# Fitting a minibinder to a bacterial plasmid stabilization protein

A lysine projects from a loop just beyond a short hydrophobic strand of the target, a bacterial plasmid stabilization protein. It offers a partner a charged tip, a greasy stem and a polar backbone. Here a 90-residue helical minibinder is edited against the surrounding surface. All structures and outcomes are computed predictions, untested by experiment.

Target sequence: MKITSSRQFTAELKAILNFYLARSEQASIKFRNDLFAKIESIPYMPYRFRKNKSANEENIRDLVFKGYVVVFRIDDTTIKILSIYRYNLPSLLEDEF

Starting binder: SKELLEALDAFEAYYIAYPDDKELDKAFDTLDEVYEKNYEKDAMKRAYDAFEKFLASVQEKIANGEATPVLFNAVKALKKALKALKEMLQ

Predicted structure:
Amino acid sequence: MKITSSRQFTAELKAILNFYLARSEQASIKFRNDLFAKIESIPYMPYRFRKNKSANEENIRDLVFKGYVVVFRIDDTTIKILSIYRYNLPSLLEDEF
Amino acid sequence: SKELLEALDAFEAYYIAYPDDKELDKAFDTLDEVYEKNYEKDAMKRAYDAFEKFLASVQEKIANGEATPVLFNAVKALKKALKALKEMLQ
């Protein structure tokens, strides 16, 4: 499956990487590399990821990474990365209950 | 909500200081598994164990002389996460 990205995701990721770059170049590089490695894993059984609660659609899923949520859409031949935003770890634990 | 924001800041600061920390990575991977498996008890037990090991590793750094605000704040955030996981397992 092909992976594509929205302009919204690209802008949001740039802001996050600039935040880390201003504090630690090593952390910024590692964050980007580890994030993209996880994104590239999405085409393997993409429905294993949790459904996005706001969208409530079977083909819109969440990847959680270091307190961030990456929202993506599963189409027939493509995975489209829609957005990335910061998510609170304690809130992530509480959302379930 | 101040306690919640402090926990967020603690994990972010820890990552900035220790970006290659394997116990941090393992702990977050287990949270993803809990969600993927719809809060299956075995997945939640694995997350509890991973966060417990992560806490122990941070406490070991402190015991070895790294007594910094980053590490103390990480301990506080980890204890909150472990409490939440323990309550879910009951």
């Amino acid at each position: 499956m092909k992976i594509t990205s929205s302009r919204q995701f690209t802008a949001e990721l740039k802001a996050i990487l600039n935040f880390y770059l201003a504090r630690s170049e090593q952390a910024s590089i590692k964050f980007r590399n580890d994030l993209f490695a996880k994104i590239e894993s999405i085409p393997y059984m993409p429905y294993r990821f949790r459904k996005n609660k706001s969208a409530n659609e079977e083909n819109i899923r969440d990847l959680v990474f270091k307190g961030y949520v990456v929202v993506f859409r599963i189409d027939d031949t493509t995975i489209k990365i829609l957005s990335i935003y910061r998510y609170n770890l304690p809130s992530l634990l509480e959302d379930e209950f | 909500s101040k306690e919640l924001l402090e926990a967020l800041d603690a994990f972010e600061a820890y990552y900035i200081a220790y970006p290659d920390d394997k116990e941090l990575d393992k702990a977050f991977d287990t949270l993803d598994e809990v969600y993927e498996k719809n809060y299956e008890k075995d997945a939640m037990k694995r997350a509890y164990d991973a966060f417990e090991k992560f806490l122990a590793s941070v406490q070991e750094k402190i015991a070895n002389g790294e007594a910094t605000p980053v590490l103390f704040n990480a301990v506080k955030a980890l204890k909150k996460a472990l409490k939440a996981l323990k309550e879910m397992l009951q």

That lysine is target K66, and the binder faces it mainly with helices 1 and 2. Target residues are always labelled as such; all others belong to the binder.

## Round 1: Y35F and E36Q

For Y35F with E36Q, the predicted verdict is a much improved binder over the start. In helix 2, Y35 rests against target R50, whereas F35 lies against target V64 and Y87 and hydrogen bonds through its backbone to target R50. E36 only grazes the surface, but Q36 contacts target V64 and hydrogen bonds to the backbone of target D62 and V64.

A ring without a hydroxyl plausibly suits this hydrophobic patch, and an amide can donate hydrogen bonds that a carboxylate cannot. Both edits carry forward, sharing the credit.

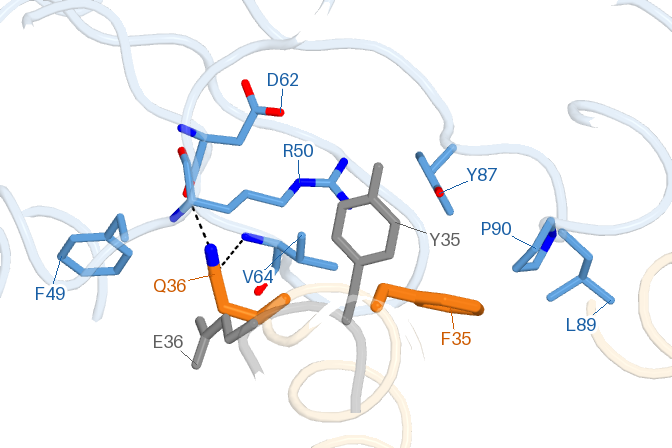
Y35F and E36Q near target R50, D62, V64 and Y87, with the old binder laid onto the new pose, old side chains gray, new ones orange and target residues blue. In every panel, a dashed line is a polar contact in that particular model; only those that persist from model to model count as bonds in the text.

## Round 2: E12D, D20L and D32P

With E12D, D20L and D32P, predicted binding is about flat. In helix 1, D12 preserves the salt bridge to target R86. Loop residue L20 trades a hydrogen bond to target Q26 for packing against target Q26 and K30. In helix 2, P32 loses the aspartate's hydrogen bond to the target K66 backbone. The pose shifts, perhaps letting gains offset losses, and the best design so far stands.

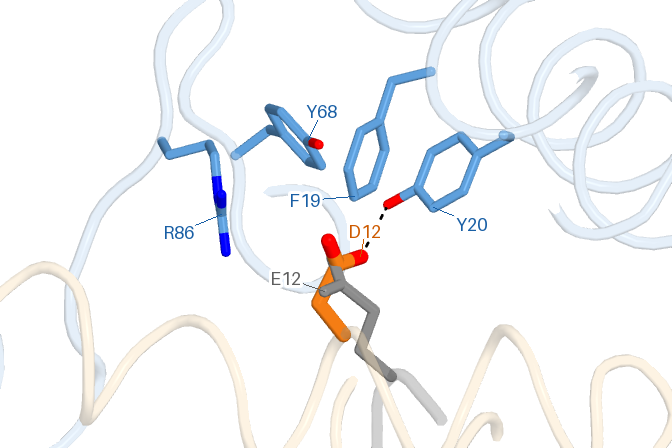
E12D beside target F19, Y20, Y68 and R86.

## Round 3: L4F

When L4F is modeled, the complex is destabilized. Early in helix 1, L4 sits against target L89, while F4 meets target P90 and E94 instead. Neighboring L5 also loses target L89. The larger, rigid ring may fit this stretch less well, and leucine stays.

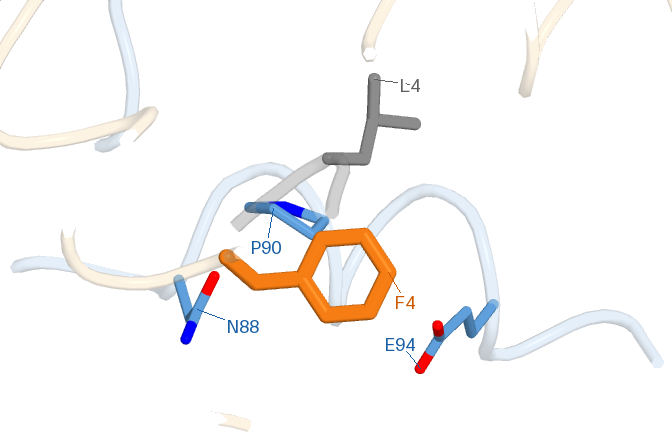
L4F near target N88, P90 and E94, with the old binder laid onto the new pose.

## Round 4: S1M and K26V

Predicted affinity after S1M and K26V is essentially unchanged. The terminal S1 brushes target L89, M1 makes no lasting contact, and position 26 in helix 2 makes none with either side chain. Both positions seem peripheral, and neither edit is kept.

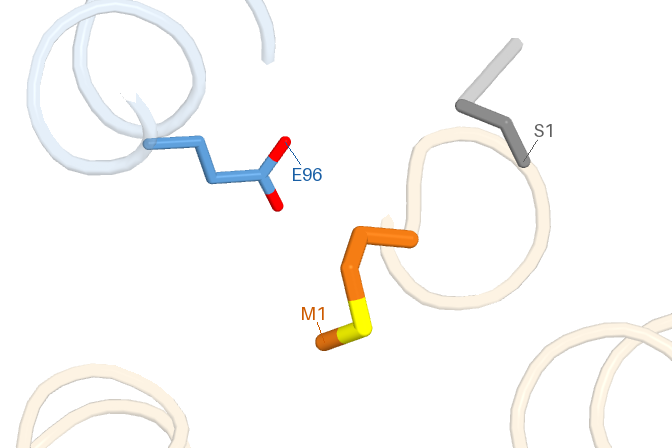
S1M with target E96.

## Round 5: Y15A and P19Q

Y15A with P19Q is predicted to strongly disfavor binding. Y15, in helix 1, nestles among target Y20, A27, K30 and F31 and hydrogen bonds to the backbone of target A27 and F31. P19, in the following loop, leans on target Q26 and A27.

The variant cannot be placed reliably, so its contacts are unknown. Losing tyrosine's ring and hydroxyl is a likely cost, though losing the rigid proline may also matter. Both edits are dropped.

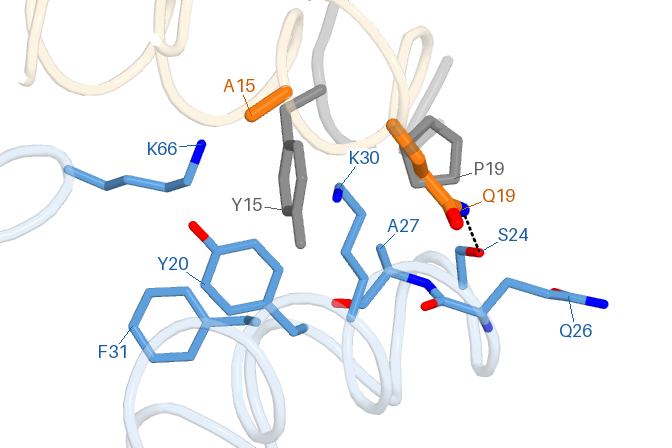
Y15A and P19Q with target Y20, Q26, A27, K30 and F31.

## Round 6: Y15H, D32K and N38E

The computed verdict on Y15H, D32K and N38E is a severely impaired binder. No dependable pose emerges. Histidine may be too short to reproduce tyrosine's bonds, lysine reverses the charge beside target K66, and glutamate replaces a loop asparagine that hydrogen bonds to target R50. Any of these could contribute, and none is retained.

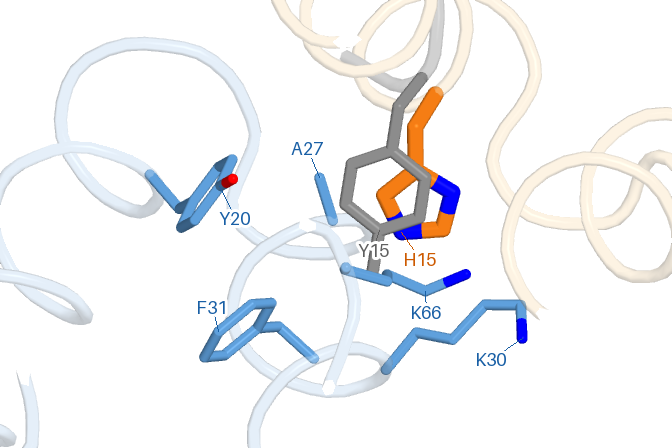
Y15H laid onto the earlier pose, among target Y20, A27, K30, F31 and K66.

## Round 7: E12M, F28Y and D32Y

For E12M, F28Y and D32Y, predicted binding is sharply down. In the best design so far, E12 pairs with target R86, F28 in helix 2 lies against target K66, and D32 fits against target V64 and F65. The variant's placement is uncertain, but it removes acids facing a basic surface and adds bulk that may crowd the strand. It is set aside.

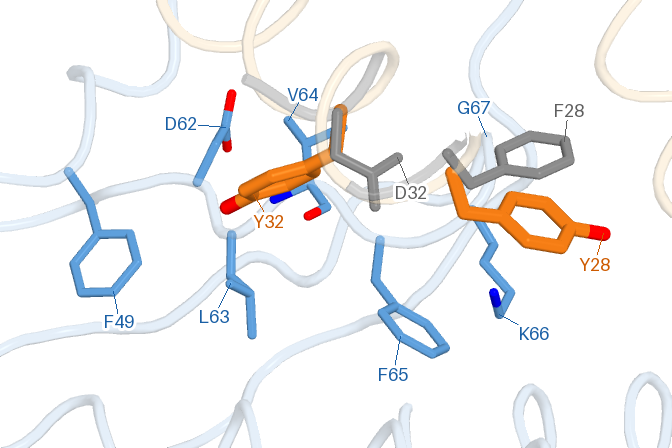
D32Y and F28Y laid onto the earlier pose, near target V64, F65, K66 and G67.

## Round 8: D9N and D32K

Modeling D9N with D32K greatly destabilizes the complex. D9, in helix 1, forms a salt bridge with target R86 that neutral asparagine cannot supply, and K32 would bring positive charge toward target K66. Poorer charge matching is a reasonable inference, though there is no trustworthy pose to confirm it. Both aspartates stay.

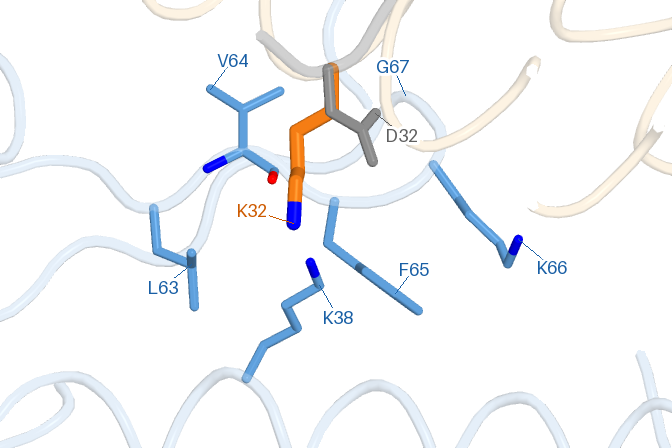
D32K laid onto the earlier pose, near target K38, V64, F65 and K66.

## Round 9: S1T, D32L and Q36H

Expected affinity after S1T, D32L and Q36H is greatly reduced, and the binder finds no convincing position. D32 and Q36 both hydrogen bond to the target backbone. Leucine's side chain cannot do so, and histidine presents its polar atoms differently from glutamine. These changes seem likelier causes than the peripheral S1T, but all are discarded.

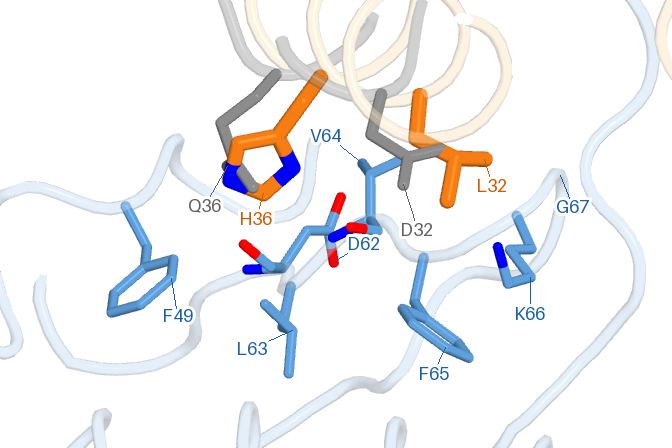
Q36H and D32L laid onto the earlier pose, along target D62 through G67.

## Round 10: K2F and I16P

K2F with I16P, both in helix 1, heavily disfavors binding in the prediction. K2 has no persistent partner, whereas I16 rests against target Y20 and R23. Proline lacks the backbone hydrogen that helices use, so it could distort the turn next to Y15. With no reliable pose, that remains conjecture, and neither edit advances.

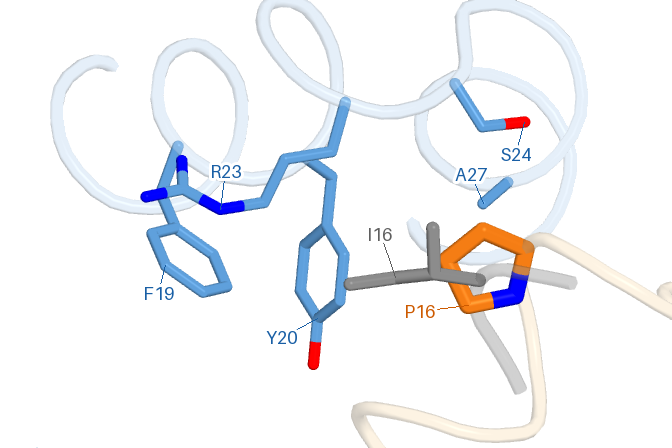
I16P laid onto the earlier pose, near target Y20, R23 and A27.

## Round 11: D32I and Y39W

D32I with Y39W yields a predicted verdict of a badly impaired binder. I32 still touches target V64 but loses target F65 and the hydrogen bond to the target K66 backbone. Nearby, F35 loses target V64, and D29 loses its salt bridge to target K38. Loop position 39, previously free of the target, only skims target L93 as tryptophan. A branched hydrophobe at 32 may unsettle helix 2, and the pair is rejected.

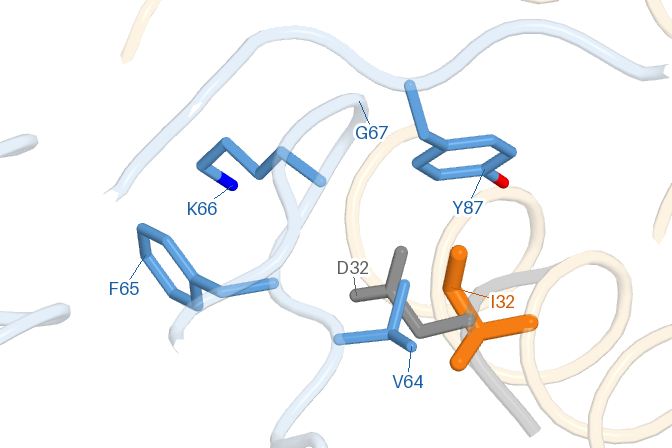
D32I beside target V64, F65, K66, G67 and Y87.

## Round 12: Q36W

The call for Q36W is that predicted binding stays roughly flat. Tryptophan gives up glutamine's bonds to the strand backbone, spreads across target R50, D62, V64, V69 and Y87, and hydrogen bonds through its own backbone to target R50. Elsewhere, Y15 loses target A27. Broader packing appears only to balance the losses, so Q36 remains.

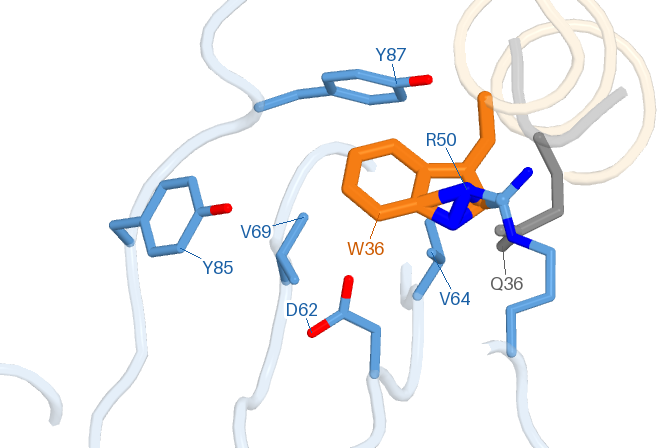
Q36W near target R50, D62, V64, V69 and Y87, with the old binder laid onto the new pose.

## Round 13: L8N

When L8N is modeled, the complex is greatly stabilized. In helix 1, L8 lies against target L89, while N8 only lightly meets target K66, G67 and R86. D29 and D32 gain salt bridges to target K66, as D25 loses its own and D29 leaves target K38.

A smaller, polar residue may let the binder settle better around this loop, although its slight contacts do not explain so large a gain. L8N joins the best design so far.

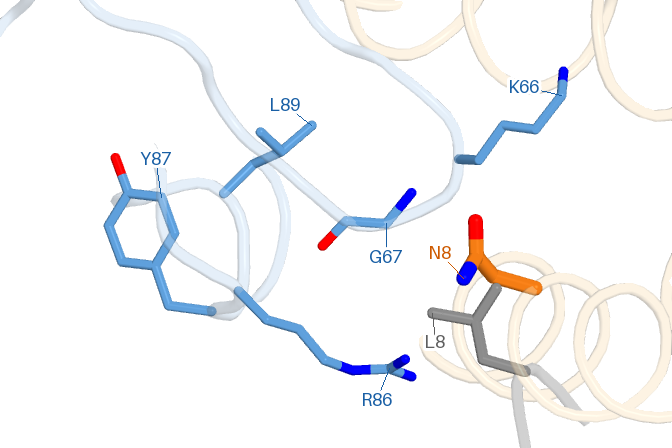
L8N among target K66, G67, R86, Y87 and L89.

## Round 14: L5V, E12Q and Q36N

Computed affinity after L5V, E12Q and Q36N is reduced. V5 exchanges leucine's packing against target L93 for glancing contacts. Q12 hydrogen bonds to target R86 and the target K66 backbone but forfeits the salt bridge. N36 keeps the bond to the target V64 backbone and loses that to target D62. Shorter reach at 5 and 36 could explain the decline, and nothing carries forward.

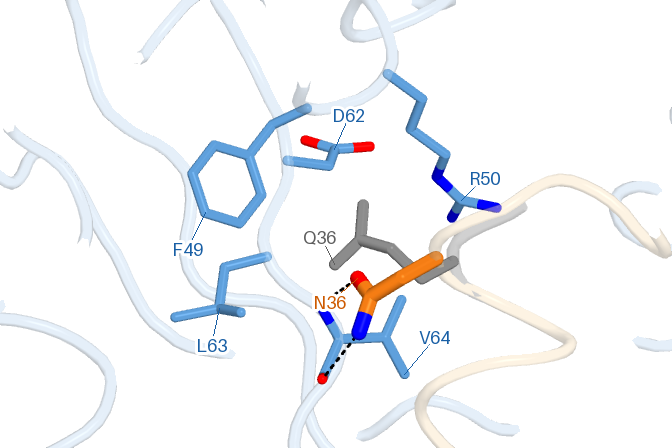
Q36N beside target R50, D62, L63 and V64.

## Round 15: E12L, I16L and D29H

Together, E12L, I16L and D29H are predicted to favor binding. L12 gives up the salt bridge to target R86 and the hydrogen bond to target Y20, keeping only faint contact. L16 covers target Y20 and R23 as isoleucine does. In helix 2, H29 just reaches target K38, and both 29 and 32 lose their salt bridges to target K66.

Y15 regains a hydrogen bond to the target A27 backbone, which may help, but the contacts do not fully explain the gain. All three edits enter the best design so far.

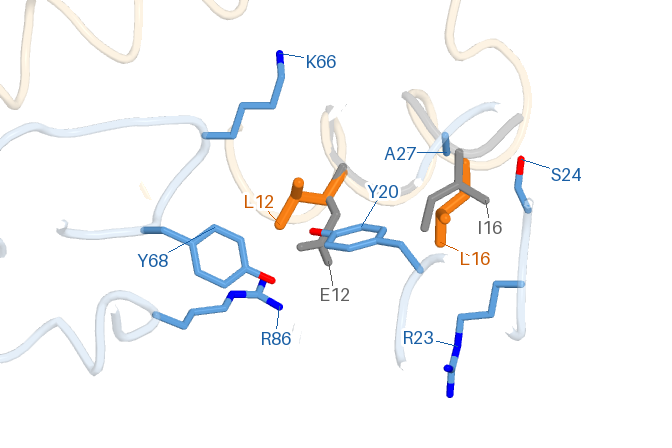
I16L and E12L near target Y20, R23, K66 and R86.

## Round 16: N8A, L12E and N38D

For N8A, L12E and N38D, the modeled verdict is a much impaired binder, with no settled pose. In the best design so far, N8 now hydrogen bonds to the target G67 backbone, which alanine's side chain cannot do. L12 and N38 make only light contacts, and glutamate at 12 is tolerated in earlier designs. Suspicion falls on position 8, though N38D cannot be excluded. The edits are dropped.

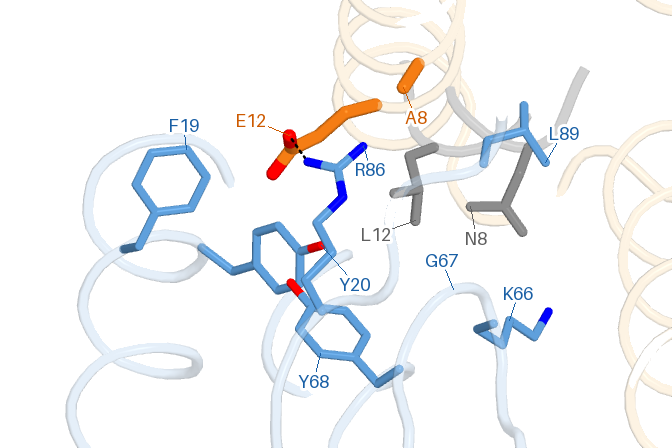
L12E and N8A with target Y20, K66, G67 and R86.

## Round 17: N8V, D25E and N38D

With N8V, D25E and N38D, expected binding is steeply down, and the pose is again unresolved. Valine cannot replace asparagine's bond to target G67, while glutamate lengthens a helix 2 acid that pairs with target K30. This fits a preference for a polar residue at 8, but N38D, near target R50, is shared with the previous round and could equally contribute. None is kept.

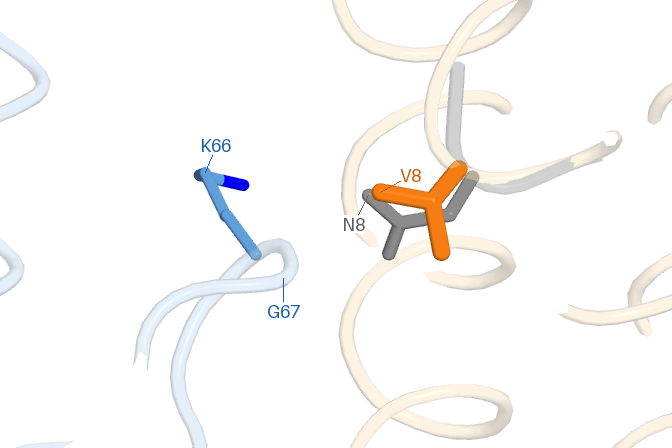
N8V laid onto the earlier pose, beside target K66 and G67.

## Round 18: L5N and M88L

L5N with M88L is computed to disfavor binding. L5 sits against target Y87 and L89, whereas N5 holds no stable contact. Position 88, in helix 4, has no lasting target partner in either form. Lost hydrophobic packing at 5 is the simpler explanation, and neither edit is adopted.

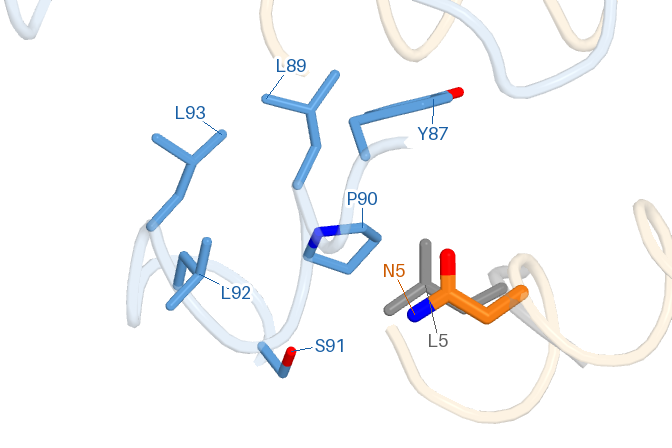
L5N near target Y87, L89, P90 and L93.

## The final design and what the target wants

The best design overall comes from round 15 and is predicted to bind far better than the start. It carries L8N, E12L, I16L, D29H, Y35F and E36Q.

Final sequence: SKELLEANDAFLAYYLAYPDDKELDKAFHTLDEVFQKNYEKDAMKRAYDAFEKFLASVQEKIANGEATPVLFNAVKALKKALKALKEMLQ

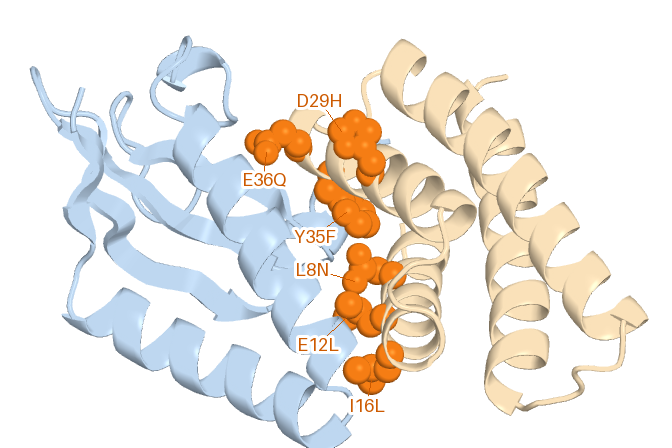
The whole final complex, with the target pale blue, the binder pale orange and side chains that differ from the start as orange spheres.

Along helix 1, the predictions favor leucine at 5 against target Y87 and L89, a small polar amide at 8 beside target G67, and an acid at 9 for target R86. Tyrosine at 15 supplies both packing and hydrogen bonds on the target's helical face, supported by an aliphatic residue at 16 and by P19 and D20 near target Q26.

Along helix 2, they favor an acid at 25 for target K30, phenylalanine at 28 against target K66, and a compact aspartate at 32 bonded to that lysine's backbone. Phenylalanine at 35 covers target V64 and Y87. Position 36 suits glutamine reaching the strand backbone, though tryptophan does about as well.

The predictions argue against phenylalanine at 4, shorter side chains at 5 or 15, nonpolar residues at 8, proline at 16, bulky or positive residues at 32, and acids at 38. Most of these cautions rest on combined edits, so they are less certain than the isolated preferences for leucine over phenylalanine at 4 and asparagine over leucine at 8.